Engineer: The target is an ErfK/YbiS/YcfS/YnhG family protein from Actinomycetes.

Target sequence: MQARLKQIGWFSGEVTSFYGTRTTTAISGFQRKRGFPVTGVADQRTYDRLLSMTRPPTQDELNNVTPQPPATSPGTAKWDADPRCLTGRVICISKTTRSLTWVIDGTAQYSMDVRFGSEAEPTREGVFSITWKKVDVISNLYGSAMPYSMFFSGGQAIHYSADFAANGYNGSSHGCVNVRNMTLLKQLYNTAPVGTKVVVHW

Starting nanobody, numbered sequentially along the chain: EVQLVESGGGLVQPGRSLTLSCAASGFTISHVLMGWYRQAPGKQRELVAAIYDDDPQYADSVKGRFTISRDNAKNSIYLQMNSLRPEDTALYYCAAALHLFSPEWYWGQGTQVTVSS

Co-folded model of the target and the binder:
Amino acid sequence: MQARLKQIGWFSGEVTSFYGTRTTTAISGFQRKRGFPVTGVADQRTYDRLLSMTRPPTQDELNNVTPQPPATSPGTAKWDADPRCLTGRVICISKTTRSLTWVIDGTAQYSMDVRFGSEAEPTREGVFSITWKKVDVISNLYGSAMPYSMFFSGGQAIHYSADFAANGYNGSSHGCVNVRNMTLLKQLYNTAPVGTKVVVHW
Amino acid sequence: EVQLVESGGGLVQPGRSLTLSCAASGFTISHVLMGWYRQAPGKQRELVAAIYDDDPQYADSVKGRFTISRDNAKNSIYLQMNSLRPEDTALYYCAAALHLFSPEWYWGQGTQVTVSS
């Protein structure tokens, strides 16, 4: 249970066999977000929902081992054609394919892998615009570096993440859209002006 | 308790200027990402300008004509709109993102700008 809660950001401690306050707090947060009774106890509905939102833990996750870097991704991530991405210049971000695609008048130009916020700290979905961009930003909330940031939803941004490059999908952001291909991100950063439409969808 | 109150909208002729103000309360605007958005009838809300610290940035459609600024003493931001065009007609909103990473985006109620002969 702890490892699965960690996959979606509700649990942050070391994975153990001990069911303590950290586990109870994590379960309570998960339940609150579902609209379930907030008991801190993993009842059947809580457990079933958690299983449906997570994958079986790896041995590394069960043993608190830093995950190996992910395998090289295919050259082009698949994207779902969302109707809102079919006109103009659009940054199209699919949570389903976990991809960001630069699209011009409905024609994909290039795609890159992305990682999202956990269920506890989700990346917002919807239609946005790039509001502000900077090569060097430090999060005032977490103190983490956000290279090549393009902000689109409040304080959420598209940015490079060394953690995503190293750990792949064995982790999450705090709500930002993490990119691991620095070359394509720099190209996008230099191409997409402030005001560029951003669509985050399933 | 966070509030953003826009003012300064009105009816103006093409080519004229207008200054919008946004007074913030419930927080200090220092080190906060602030911006102006606009929404024309039947269209989606679109970014006009944003400012973080000393770095103002603009949508291409207004670059060179509009200037966003901040006055920390009055806890306010402004939008100086020069060389107004009929296509600038919209409801203009002030917006604030209190923390980077946070998804919370606070909005004012908007002030109408109408550019017409």

Analyst: All structures and binding outcomes here are computational predictions, and none has been measured.

Engineer: What happens with Leu33 to His and Gln57 to Pro in the binder?

Analyst: The calculation strongly disfavors the pair. Both original residues rest against target Trp132, and Gln57 also contacts Val194 and hydrogen-bonds to the Lys133 backbone. The variant has no reliable pose. Proline lacks glutamine's amide and histidine is more polar than leucine, so either could be responsible.

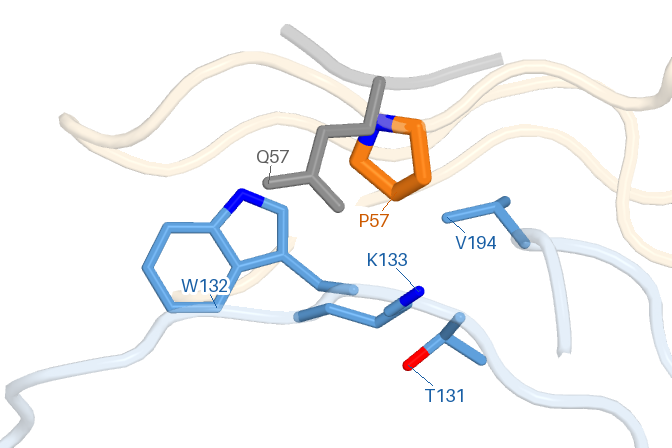
Gln57 to Pro is overlaid on the earlier pose, with the old side chain gray, the new one orange, and target Trp132, Lys133 and Val194 blue. Throughout, dashed lines are the polar contacts of just the one model drawn; the text follows the consensus of the predictions, so the two can differ.

Engineer: And His99 to Glu, in CDR3?

Analyst: It comes out about even, so the starting design stays. His99 only grazes target Asn140 and Gly155, and glutamate only grazes Gly155. A few contacts change elsewhere, but this side chain seems to contribute little here.

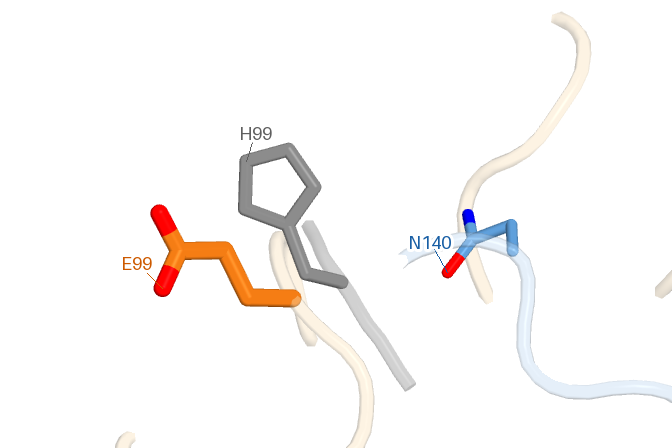
His99 to Glu is shown beside target Asn140.

Engineer: What about Asp55 to Glu with Glu104 to Asp?

Analyst: The calculation has no real preference, and neither is kept. Binder Glu55 retains the backbone hydrogen bond to target Trp132, and its longer side chain reaches Lys134 for a salt bridge. Either acid at 104 merely brushes target Gly154. A new salt bridge does not guarantee a better variant.

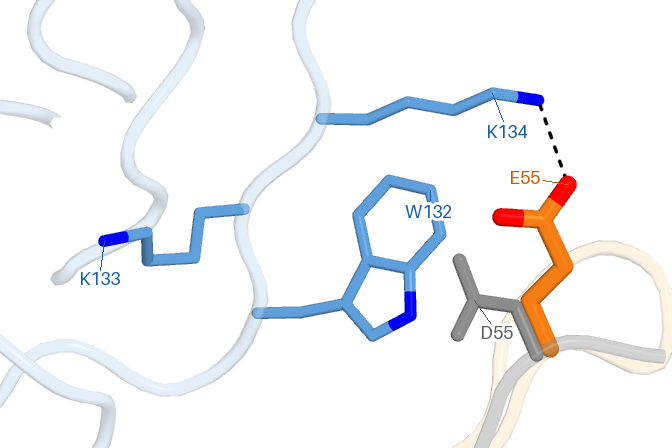
Asp55 to Glu appears with target Trp132, Lys133 and Lys134.

Engineer: How do Leu100 to Val and Trp105 to Tyr fare?

Analyst: They are neither favored nor disfavored, and the start stands. Valine keeps leucine's contact with target Phe151 and adds Met146, but loses the backbone hydrogen bond to Asn140. Tyrosine lies against target Gly154 as tryptophan does. These conservative changes may roughly balance.

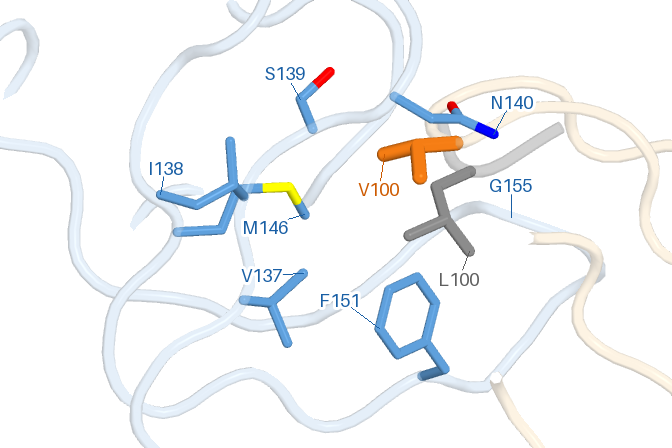
Leu100 to Val is shown among target Asn140, Met146 and Phe151.

Engineer: What of Leu33 to Val with Leu100 to Phe?

Analyst: That variant is disfavored. The binder's leucines meet target Trp132 and Phe151, respectively. Both replacements remain hydrophobic, so size or shape may matter, but there is no dependable pose to show what goes amiss.

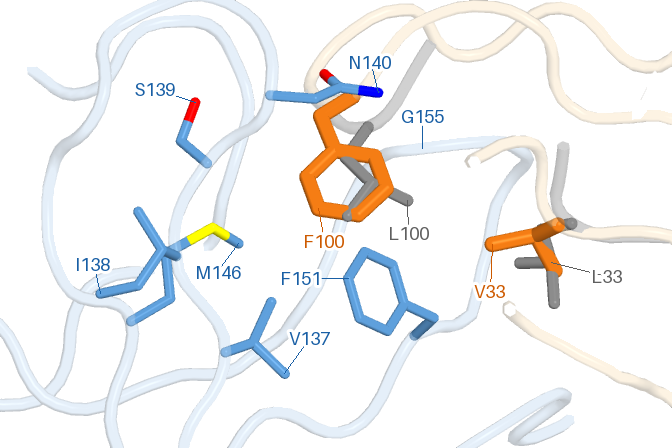
Leu100 to Phe and Leu33 to Val are shown with target Asn140, Met146 and Phe151.

Engineer: And Tyr52 to Leu with Ala97 to His?

Analyst: The calculation disfavors these too. The new residues still touch target Trp132 and Gly154, respectively, but the binder shifts. Its Asp55 and Leu100 lose their backbone hydrogen bonds, and its Phe101 leaves target Tyr142. Histidine's bulk could drive the shift, though this variant does not isolate it.

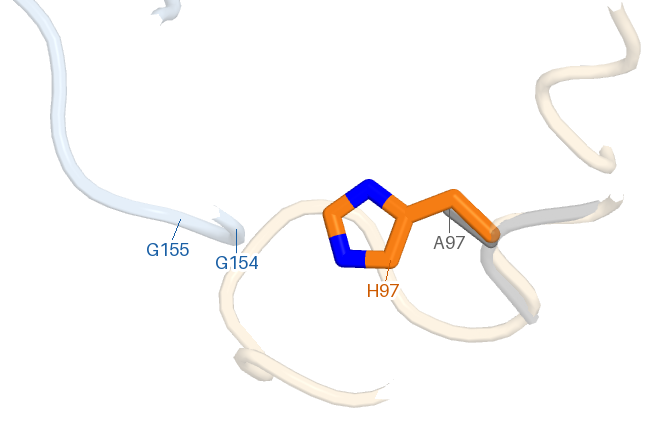
Ala97 to His is shown by target Gly154 and Gly155, with the old binder overlaid on the new pose.

Engineer: What does Asp55 to Ile do alone?

Analyst: It is strongly disfavored. Aspartate sits against target Trp132 and bonds to it through the backbone, while the isoleucine variant cannot be placed with confidence. A branched hydrocarbon may suit this spot near target Lys134 poorly.

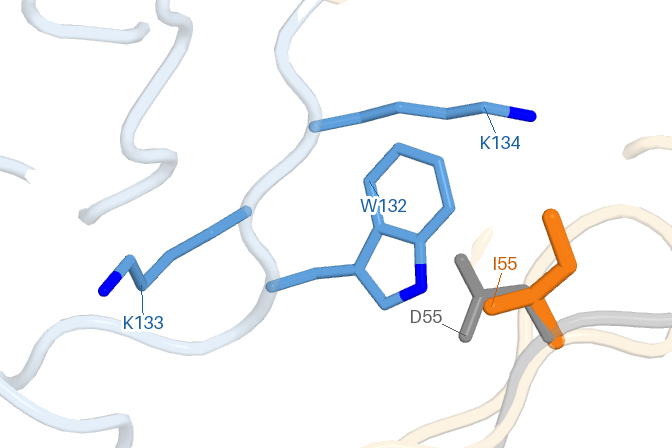
Asp55 to Ile is overlaid on the earlier pose beside target Trp132, Lys133 and Lys134.

Engineer: And Asp55 to Tyr?

Analyst: This is also disfavored by a wide margin. No trustworthy pose shows whether the Trp132 contacts survive. Since glutamate is tolerated, I infer that this binder position prefers an acid to a bulky, uncharged group.

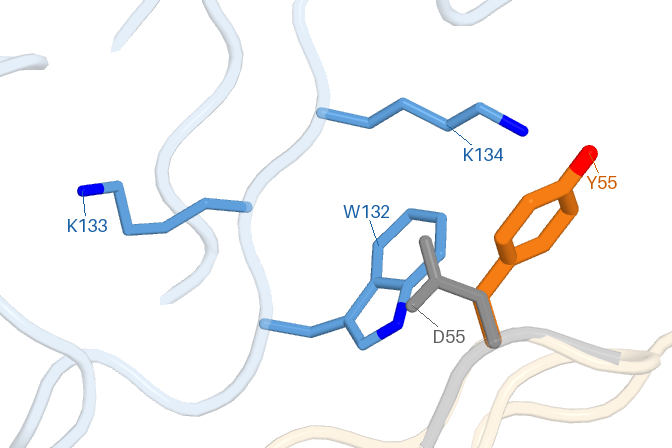
Asp55 to Tyr is overlaid on the earlier pose near target Trp132, Lys133 and Lys134.

Engineer: What about Ala97 to Leu?

Analyst: The calculation strongly disfavors it, leaving the start as the best design so far. Alanine's methyl group fits against target Gly154, and the leucine variant's placement is uncertain. Together with the histidine variant, this suggests little spare room.

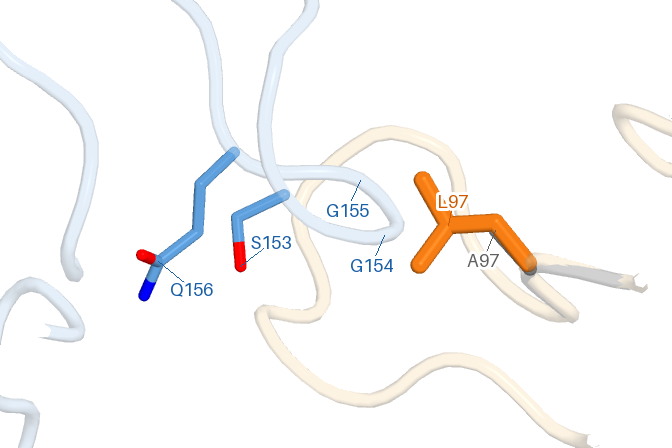
Ala97 to Leu is overlaid on the earlier pose alongside target Ser153 through Gln156.

Engineer: How does Asp55 to Glu do with Pro103 to Gly?

Analyst: The pair is favored, and both carry forward. Glu55 again forms a salt bridge with target Lys134. Where proline leans on target Gln156, glycine's backbone hydrogen-bonds to Arg124 and the Gly155 backbone. Binder Ser102 switches its backbone bond from Gly155 to Arg124, and binder His31 gains one to target Asn140. Glycine offers flexibility and a backbone NH that proline lacks, which may help, but neither substitution is tested alone.

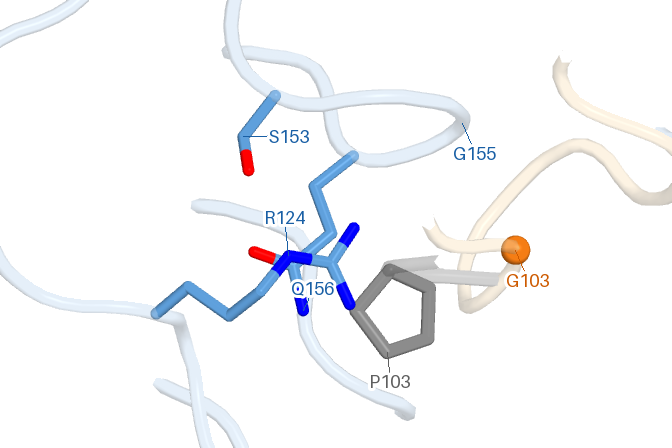
Pro103 to Gly appears with target Arg124, Gly155 and Gln156.

Engineer: On that design, what about Gln57 to Val and Phe101 to Leu?

Analyst: They are heavily disfavored. Gln57 bonds to the target's Lys133 backbone, while Phe101 nestles among target residues including Tyr142, Met146, His174 and Cys176. Valine cannot make that side-chain bond, and leucine lacks the ring. With paired substitutions and no reliable pose, the cause stays open.

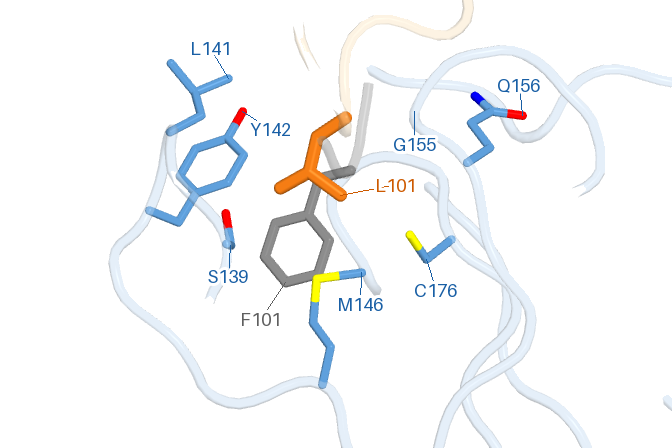
Phe101 to Leu is shown among target Tyr142, Met146 and Cys176.

Engineer: And Ala50 to His with Gly103 to Asp?

Analyst: The calculation strongly disfavors this variant. Binder Ala50 touches target Trp132, and Gly103 bonds to target Arg124 and Gly155. Enlarging either small residue might crowd the interface, but no convincing pose emerges to confirm that.

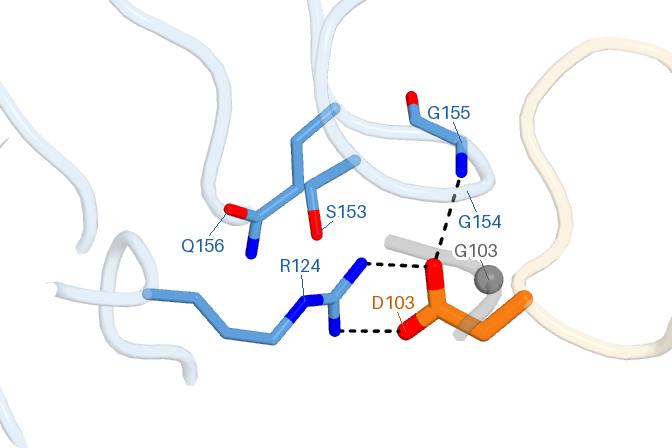
Gly103 to Asp appears beside target Arg124, Gly154 and Gly155.

Engineer: What does Ala59 to Met do?

Analyst: It is favored and joins the best design so far. Alanine hardly reaches target Val194, whereas methionine settles against both Val194 and Gly195. Its long, flexible, nonpolar side chain probably covers surface that alanine leaves unused.

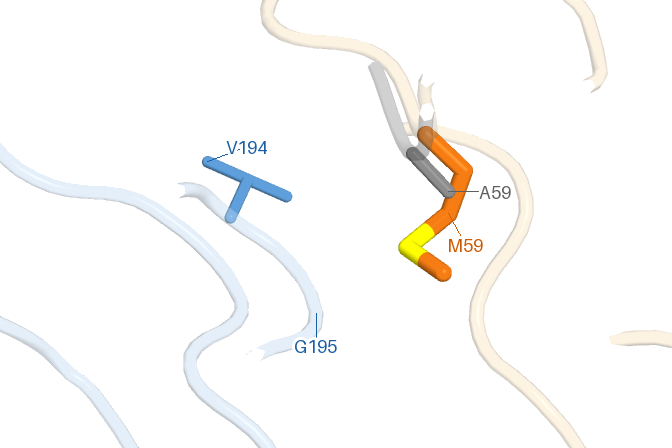
Ala59 to Met is shown with target Val194 and Gly195.

Engineer: How about Gly103 to Asn?

Analyst: That substitution is strongly disfavored, so glycine stays. Asparagine keeps the backbone bond to target Arg124 and adds packing there, but loses the bond to Gly155. Binder Ser102 also loses its Arg124 bond, and binder Trp105 its contact with target Thr131. The loop may need a shape that glycine adopts more easily.

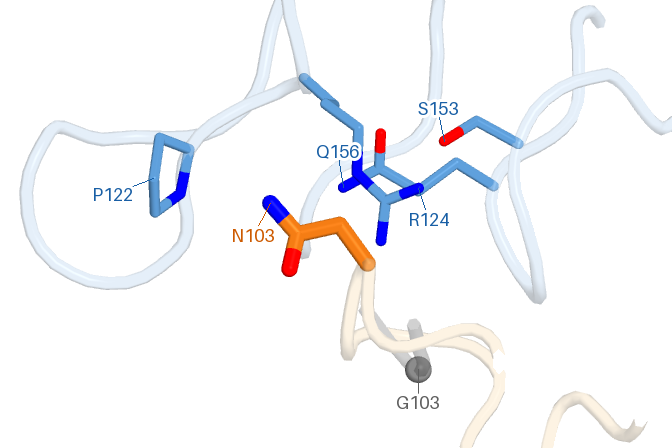
Gly103 to Asn is shown near target Arg124, Ser153 and Gln156, with the old binder overlaid on the new pose.

Engineer: What happens with Phe101 to Gly and Glu104 to Asp?

Analyst: The calculation strongly favors the pair, and both are kept. Glycine gives up the ring's contacts with target Ser139, Tyr142, Met146, His174 and Cys176 but retains the backbone bond to Gly155. Whereas Glu104 only skims target Arg124, the shorter aspartate lies against it in a salt bridge. Binder Leu100 gains a backbone bond to target Ser139, and binder Ser102 trades its Arg124 bond for one to Gly155.

A more flexible loop may settle well enough to outweigh the lost packing. Neither substitution can take sole credit, and Asp104 makes no such bridge in the earlier variant that still has Phe101 and Pro103.

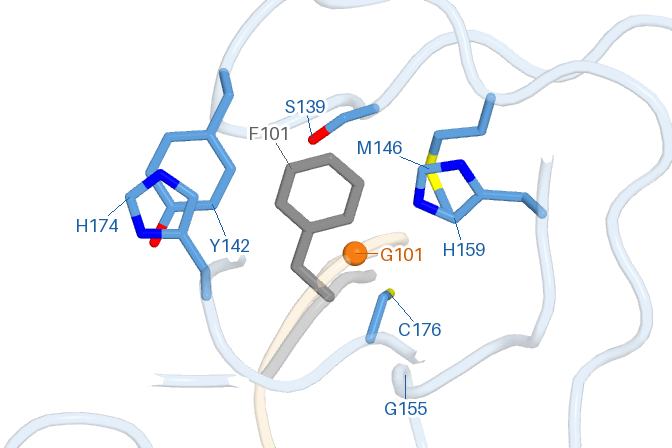
Phe101 to Gly is shown among target Tyr142, Met146, Gly155, His174 and Cys176.

Engineer: Which design is best overall?

Analyst: The one combining Asp55 to Glu, Ala59 to Met, Phe101 to Gly, Pro103 to Gly and Glu104 to Asp. It is strongly favored over the start, and its interface is predicted with confidence.

Its sequence is: EVQLVESGGGLVQPGRSLTLSCAASGFTISHVLMGWYRQAPGKQRELVAAIYDDEPQYMDSVKGRFTISRDNAKNSIYLQMNSLRPEDTALYYCAAALHLGSGDWYWGQGTQVTVSS

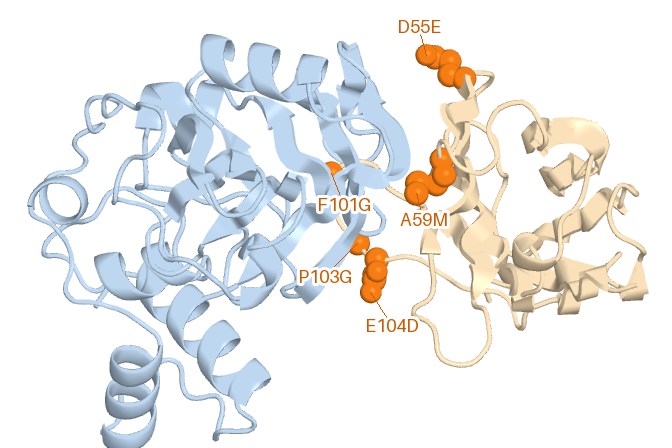
The whole final complex shows the target in pale blue and the binder in pale orange, with side chains that differ from the start as orange spheres.

Engineer: What does this target want from a binder?

Analyst: The predictions favor a hold on two patches. At one, binder Leu33, Ala50, Tyr52 and Gln57 gather around target Trp132, with Gln57 also bonding to the Lys133 backbone. They are flanked by an acid at binder position 55, near target Lys134, and a long nonpolar side chain at 59, against target Val194.

At the other, the predictions favor a CDR3 that offers its backbone to target Arg124, Ser139, Asn140 and Gly155. Glycine suits binder position 103, as does glycine at 101 when paired with Asp104, which bridges to Arg124. Binder Leu100 and Trp105 add packing against target Phe151 and Gly154, respectively.

They argue against bulky uncharged residues at 55, enlarging Ala97 and replacing Gly103. Substitutions at 33, 50, 52 and 57 also warrant caution, although these appear only in disfavored pairs, so their individual effects are unknown.